Interviewer: What surface does the binder cover on this target, a sulfotransferase domain-containing protein from Campylobacter concisus?

Designer: The binder's first helix lies across a largely hydrophobic patch, its first strand pairs with a target strand, and its loops reach the surrounding surface. All structures and binding outcomes here come from computation, and none from measurement.

Interviewer: The target sequence is IDNLKVIVVDRDPRDLFLLNETHWNGASYICDTTNVYEYINWYKTMREHRKIEEKNNNVVYIMIEELIYEYDKSLECLYKFLGLAKDEHINKRQYFNPDVSKNWTRLWEKYPEYKKEVEIIMEHLNEYCYK

The starting minibinder, our first baseline, is MLSRQEQLELALRLISEMEEDGFDGYPIGVDEETGVPFPVYIDDDGTIDPESALGSDIDYDDYDSFEDYVEALAEKAAEVLEEPRERRR

Structure prediction before any mutation:
Amino acid sequence: IDNLKVIVVDRDPRDLFLLNETHWNGASYICDTTNVYEYINWYKTMREHRKIEEKNNNVVYIMIEELIYEYDKSLECLYKFLGLAKDEHINKRQYFNPDVSKNWTRLWEKYPEYKKEVEIIMEHLNEYCYK
Amino acid sequence: MLSRQEQLELALRLISEMEEDGFDGYPIGVDEETGVPFPVYIDDDGTIDPESALGSDIDYDDYDSFEDYVEALAEKAAEVLEEPRERRR
């Protein structure tokens, strides 16, 4: 579609795995996470398929963790991308609240029973982990 | 046509709805003519699937409130994302 702008939102692969295992209970639309190696292959493939040339002004990439932990800075990127002046955004936190979404980050600290799987994910997908 | 403020707030609401419903990791398209945010699918070769973006037949003017429109958009987006994805052999 020629008149489309795209916002690509990605999440740390450790948290995506754990969300499916602990919150979505396999009801999500990502791959089956019961085998961590199949998940790793799926995640890598998914991120490779999302590569769009950096010079495309109609695409912006953000990690959800940036929107959560660096909310004002991430919003400034979205303002530029959508052509919105900073002072026109008056309903901050009403439709996306970083204090709520923060509860779904760093889940590996809350679920030590998945320590082995998280370590395998970090080994194979370190480049995609949020720093 | 939605205002730029409404475009941003709908995109943020859609991000939040996708996070809650297990659609996390899907890109969001915004139609420059209408400003309507909608989840889009990226094909195996990195091409944005125009049929997922064209699935937005929800007209903002048909709804009594912004909240009603947002709920209808979220329901339609969930329908698009539930389609089977058997792209590789």
């Amino acid at each position: 579609i020629d008149n489309l702008k795209v916002i690509v939102v990605d999440r740390d692969p450790r948290d995506l795995f754990l969300l499916n295992e602990t919150h979505w209970n396999g009801a999500s639309y990502i791959c089956d996470t019961t085998n961590v190696y199949e998940y790793i292959n799926w995640y890598k493939t998914m991120r490779e398929h999302r590569k769009i040339e950096e010079k495309n002004n109609n695409v912006v990439y953000i990690m959800i963790e940036e929107l959560i932990y660096e909310y004002d800075k991430s919003l400034e990127c979205l303002y530029k991308f959508l052509g919105l002046a900073k002072d026109e955004h008056i309903n901050k936190r009403q439709y996306f609240n970083p204090d709520v979404s923060k509860n779904w980050t760093r889940l590996w600290e809350k679920y030590p029973e998945y320590k082995k799987e998280v370590e395998i994910i970090m080994e194979h997908l370190n480049e995609y982990c949020y720093k | 046509m939605l205002s730029r403020q409404e475009q941003l707030e709908l995109a943020l609401r859609l991000i939040s709805e996708m996070e809650e419903d297990g659609f996390d990791g899907y890109p969001i398209g915004v139609d420059e003519e209408t400003g309507v945010p909608f989840p889009v699918y990226i094909d195996d070769d990195g091409t944005i699937d125009p049929e997922s973006a064209l699935g937005s037949d929800i007209d903002y003017d048909d709804y009594d409130s912004f909240e009603d429109y947002v709920e209808a958009l979220a329901e339609k987006a969930a329908e698009v994302l539930e389609e089977p994805r058997e792209r590789r052999r």

What does Gly29Ala do in the binder?

Designer: Predicted affinity is essentially unchanged, so the baseline stays. Both residues only graze target Leu4, Lys5 and Val6, suggesting that a methyl group fits on this strand but adds little.

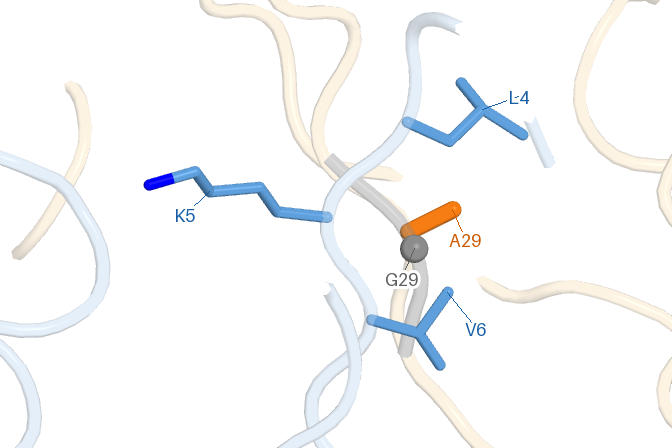
Gly29Ala beside target Leu4, Lys5 and Val6, with the old side chain gray, the new one orange and target residues blue. Here and below, any dashes link polar atoms that lie close in one sampled model; a bond that most other predictions lack is treated as absent in the text.

Interviewer: And Gln5Met/Glu19Arg?

Designer: The calculation disfavors it, and no reliable pose emerges. In the baseline's first helix, Gln5 rests against target Glu88 and Ile90, while Glu19 forms a salt bridge with target Arg11 and a hydrogen bond with Ser101. Placing arginine opposite arginine could be repulsive, though the methionine may also contribute.

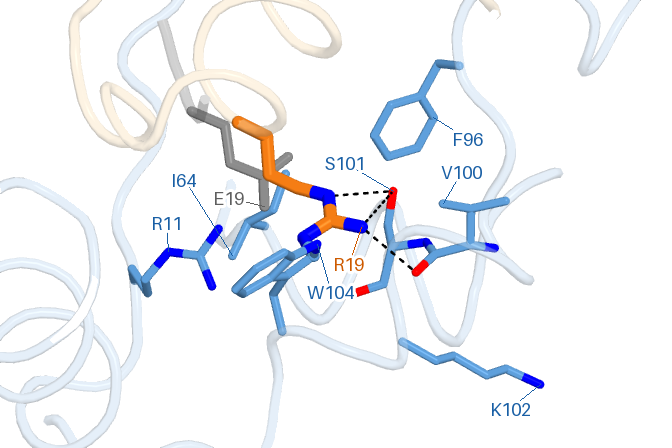
Glu19Arg with target Arg11, Ser101 and Trp104.

Interviewer: How about Asp43Phe/Ile48Leu/Phe66Pro/Glu82Arg?

Designer: The calculation is about neutral, and the baseline stands. Binder loop residue 48 adds target Val59 to its Val6 contact, but proline in the second helix gives up packing against target Tyr95. Position 43 stays peripheral and 82 has no steady partner. Gains and losses may cancel.

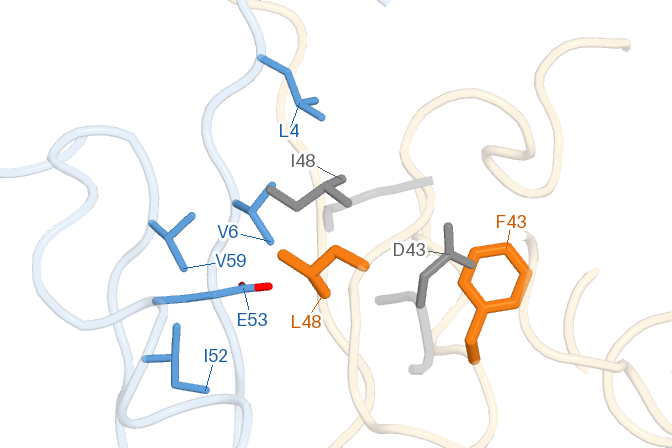
Ile48Leu and Asp43Phe with target Leu4, Val6, Ile52, Glu53 and Val59.

Interviewer: What about Leu12Ile/Ile28Met/Phe66Trp/Glu67Lys?

Designer: That is a large predicted loss, without a dependable pose. Binder Leu12 normally nestles against target Leu67, Leu75 and Phe96, Ile28 pairs with the target strand, and residues 66 and 67 lie by target Tyr95. Several regions change together, so no single mutation can be blamed.

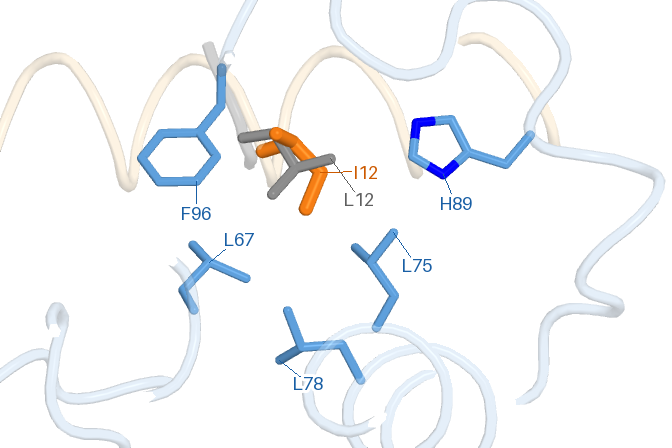
Leu12Ile with target Leu67, Leu75 and Phe96.

Interviewer: And Val30Gln alone?

Designer: Predicted affinity decreases, and the model cannot place the binder confidently. Val30 makes a backbone hydrogen bond with target Lys5. Glutamine has the same backbone atoms, so the likely problem is replacing a hydrophobic, strand-favoring side chain with a flexible polar one.

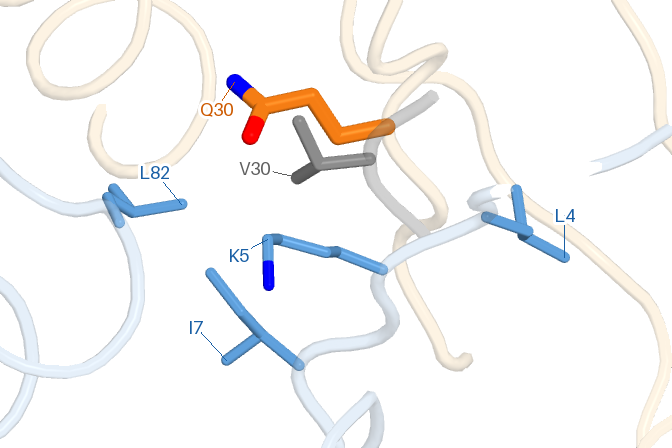
Val30Gln with target Leu4, Lys5, Ile7 and Leu82.

Interviewer: What does Arg4Lys do?

Designer: It is favored by the calculation and becomes the baseline. Near the start of the binder's first helix, lysine keeps the packing against target Leu84 but donates its hydrogen bond to the backbone of target Leu82 instead of Gly83. Its compact charged tip may suit that spot better.

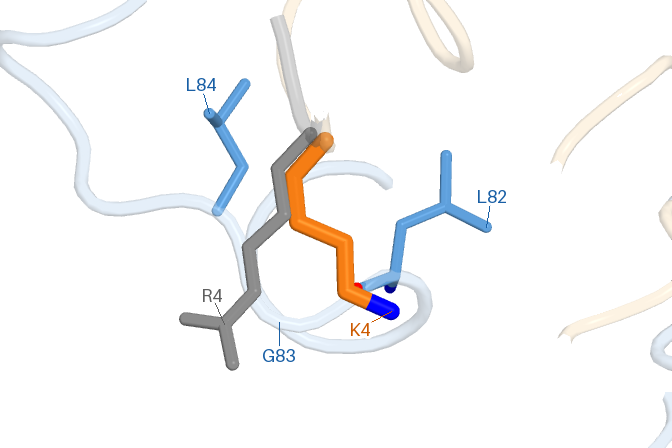
Arg4Lys with target Leu82, Gly83 and Leu84.

Interviewer: And Asp31Glu?

Designer: Predicted affinity falls sharply. Either strand residue only brushes target Asn3 and Leu4. Elsewhere, binder Glu9 loses its hydrogen bond to target Asn91 and binder Tyr26 leaves target Ile30, but the contacts don't explain so large an effect.

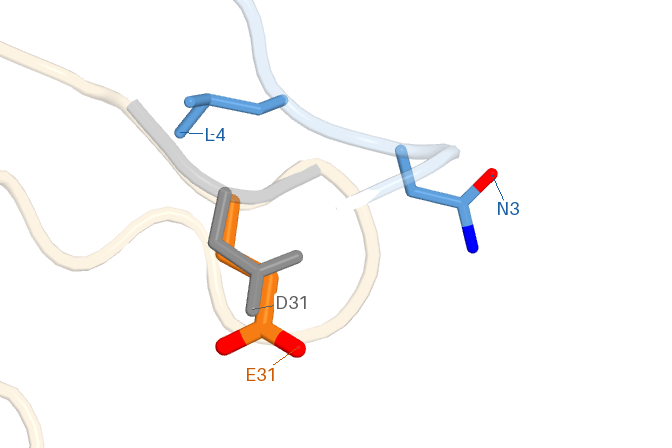
Asp31Glu beside target Asn3 and Leu4.

Interviewer: How does Ser16Val/Asp21Lys/Gly29Phe/Arg88Trp fare?

Designer: It is disfavored by the calculation. Binder Val16 gains packing against target Phe96, Phe29 against Leu4 and Val6, and Trp88 trades target Tyr29 for Cys31 and Trp42. Position 21 remains marginal. However, binder Leu12 loses target Leu75 and Glu9 loses Asn91, so the added bulk may unseat the helix.

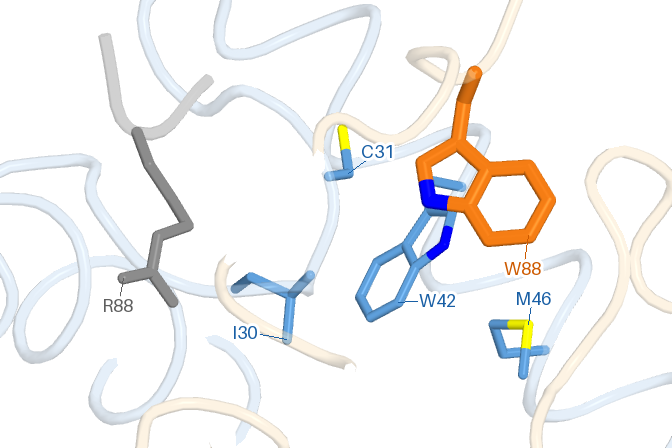
Arg88Trp with target Cys31 and Trp42, the old binder overlaid on the new pose.

Interviewer: And Leu8Ile?

Designer: It gives a predicted loss. Binder Leu8 sits among target Leu78, Tyr79, Leu82, Leu84 and His89, and isoleucine keeps all but Leu82. Branching closer to the backbone probably fits this pocket less well and is also less comfortable in a helix.

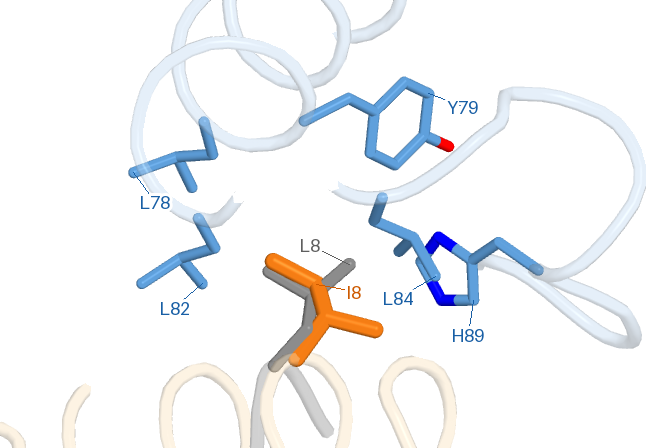
Leu8Ile among target Leu78, Tyr79, Leu82, Leu84 and His89.

Interviewer: What about Pro50Tyr/Pro84Leu?

Designer: Predicted affinity increases greatly, making this the baseline. Neither proline has a steady target partner. Binder Tyr50 now reaches from its loop onto target Val6 and Val59, plausibly covering hydrophobic surface. Leu84 makes no steady contact but could regularize the second helix, so the credit cannot be divided. Binder Glu9 loses target Asn91 here too, suggesting that contact is dispensable.

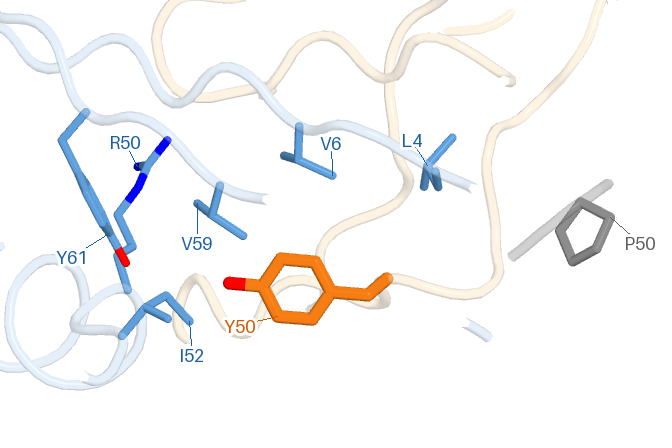
Pro50Tyr with target Val6 and Val59, the old binder overlaid on the new pose.

Interviewer: And Gly29Ala/Val30Ile on that baseline?

Designer: The calculation disfavors the pair. Binder Ile30 keeps the backbone bond to target Lys5 but loses valine's packing against target Leu82, while Ala29 still only skims the target strand. Binder Pro27 also leaves target Val6. Enlarging two neighbors together may shift the strand.

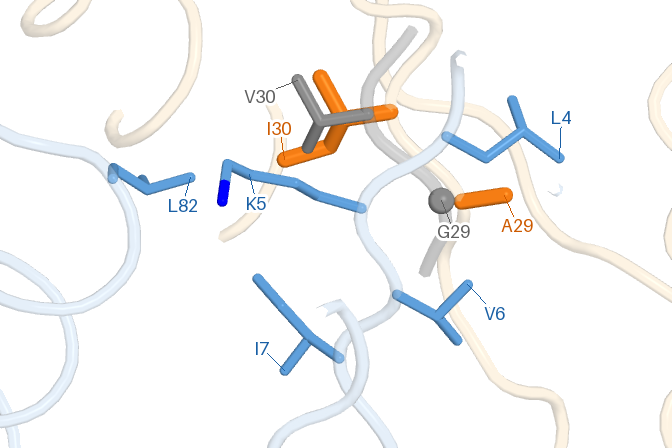
Val30Ile and Gly29Ala with target Lys5, Val6 and Leu82.

Interviewer: How about Ser16Leu/Ile28Leu?

Designer: Predicted affinity drops. Binder Leu16 is no more engaged with target Tyr95 and Phe96 than serine, and Leu28 retains the backbone bond to target Ile7. Binder Glu19, though, loses packing against target Arg11 and Trp104 and its bond to Trp24, hinting at a displaced helix end.

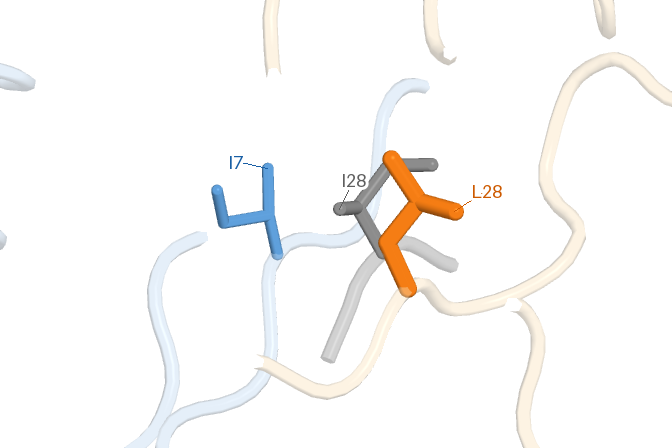
Ile28Leu beside target Ile7.

Interviewer: And Arg13Lys/Tyr26Val/Val30Ile/Tyr41Asp?

Designer: This variant brings a predicted gain, and all four mutations enter the baseline. Binder Lys13 still lies against target Tyr95, Val26 against target Tyr29, and Ile30 still pairs with target Lys5 while giving up Leu82. Loop residue 41, previously unengaged, now packs against and hydrogen bonds to target Tyr29, which binder Leu84 also reaches. That may explain the gain, though no variant isolates it. Isoleucine at 30 is evidently acceptable in this company.

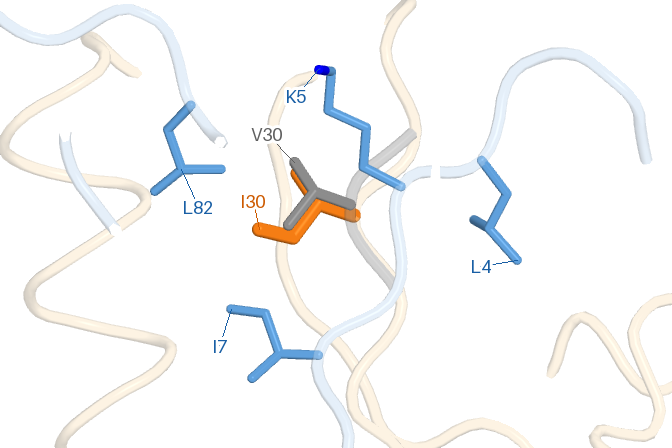
Val30Ile with target Leu4, Lys5, Ile7 and Leu82.

Interviewer: What happens with Lys13Phe/Asp24Ser/Ile30Val/Tyr50Leu?

Designer: The calculation strongly disfavors it. Binder Phe13 keeps target Tyr95 and Val30 regains target Leu82. But Ser24 loses the loop's salt bridge to target Arg11, and Leu50 trades packing against target Val6 and a hydrogen bond to Asn56 for contact with Ile1. Either loss could matter, as could binder Lys4 and Leu8 parting from target Leu82.

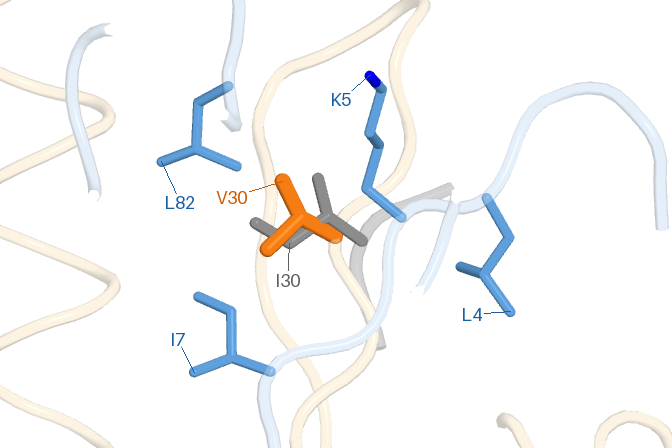
Ile30Val with target Leu4, Lys5, Ile7 and Leu82.

Interviewer: And Gly22Val/Asp44Glu?

Designer: The predicted loss is large. Binder residue 44 keeps its backbone hydrogen bond to target Trp42, but Val22 loses glycine's backbone bond with target Tyr29 and merely grazes Trp24. Glycine allows loop conformations that valine resists, which makes position 22 the likelier cause, though unproven.

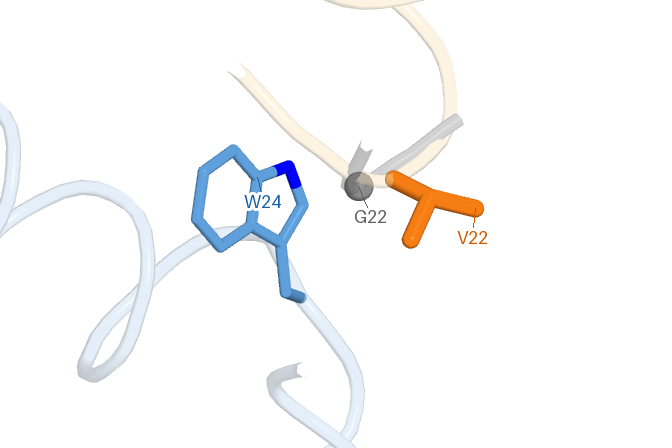
Gly22Val beside target Trp24.

Interviewer: What about Glu32Asp?

Designer: Predicted affinity holds about level, so the baseline is kept. The shorter loop residue still touches target Asn3 but loses the backbone bond to it and the packing against target Lys5. These contacts just beyond the binder's strand seem to contribute little.

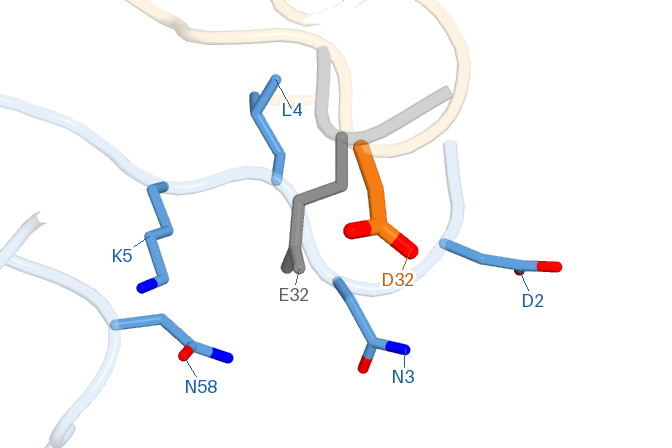
Glu32Asp with target Asn3 and Lys5.

Interviewer: And Lys4Arg/Ala11Leu/Glu19Ser/Asp24Ser?

Designer: Predicted affinity decreases. Binder Leu11 gains packing against target Ile7, but Arg4 loses the bond to target Leu82. Both serines hydrogen bond with target Arg11, Ser19 through a backbone contact, yet both salt bridges disappear. Neutral partners probably serve that arginine less well, although reversing Arg4Lys may also cost something.

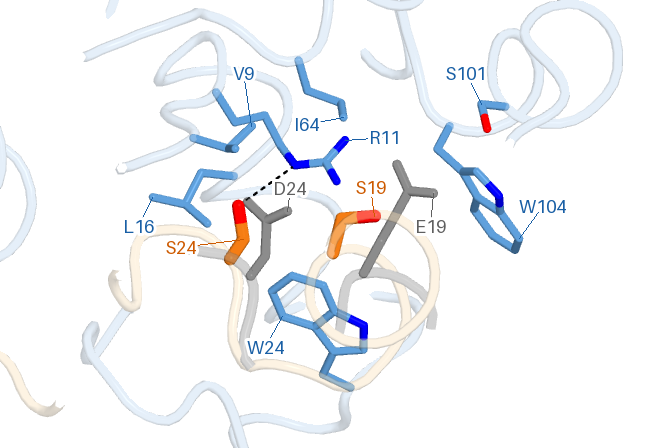
Glu19Ser and Asp24Ser with target Arg11, Trp24, Ser101 and Trp104.

Interviewer: How does Lys13Ala/Ile48Ala do?

Designer: It is disfavored by the calculation. Binder Ala13 still meets target Tyr95, but Ala48 no longer reaches target Val59, and binder Glu19 loses some contact with target Arg11 and Trp24. Trimming both side chains plausibly leaves less surface covered.

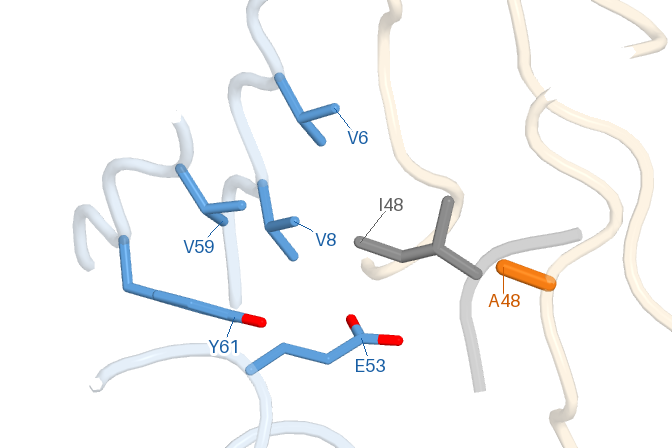
Ile48Ala with target Val6, Val8 and Val59.

Interviewer: Which design comes out best overall?

Designer: The one carrying Arg4Lys/Arg13Lys/Tyr26Val/Val30Ile/Tyr41Asp/Pro50Tyr/Pro84Leu. Its predicted affinity is far above the starting design's, and its interface is modelled with confidence.

Its sequence is MLSKQEQLELALKLISEMEEDGFDGVPIGIDEETGVPFPVDIDDDGTIDYESALGSDIDYDDYDSFEDYVEALAEKAAEVLEELRERRR

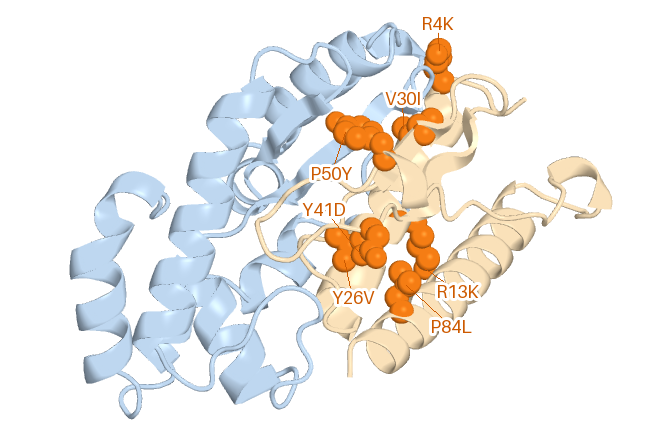
The final complex, with the target pale blue, the binder pale orange and side chains that differ from the start as orange spheres.

Interviewer: So what does this target want from a binder?

Designer: On the binder's first helix, the predictions favor lysine at 4 for the target Leu82 backbone, leucine at 8 for the pocket around target Leu78 and Tyr79, and hydrophobic residues at 12 and 15 against target Phe96. They favor acids at binder 19 and 24 facing target Arg11, and a strand with branched hydrophobic residues at 28 and 30 pairing with target Ile7 and Lys5.

In the binder's loops, they favor glycine at 22 and aspartate at 41 beside target Tyr29, plus a sizable hydrophobic residue at 48 and tyrosine at 50 over target Val59 and Val6. Much of that evidence comes from combined mutations, so the individual preferences are inferences.

The predictions argue against removing or reversing the charges facing target Arg11, and against isoleucine at binder 8, glutamine at 30 or glutamate at 31. Extra hydrophobic bulk does not reliably help, particularly when established contacts are lost along with it.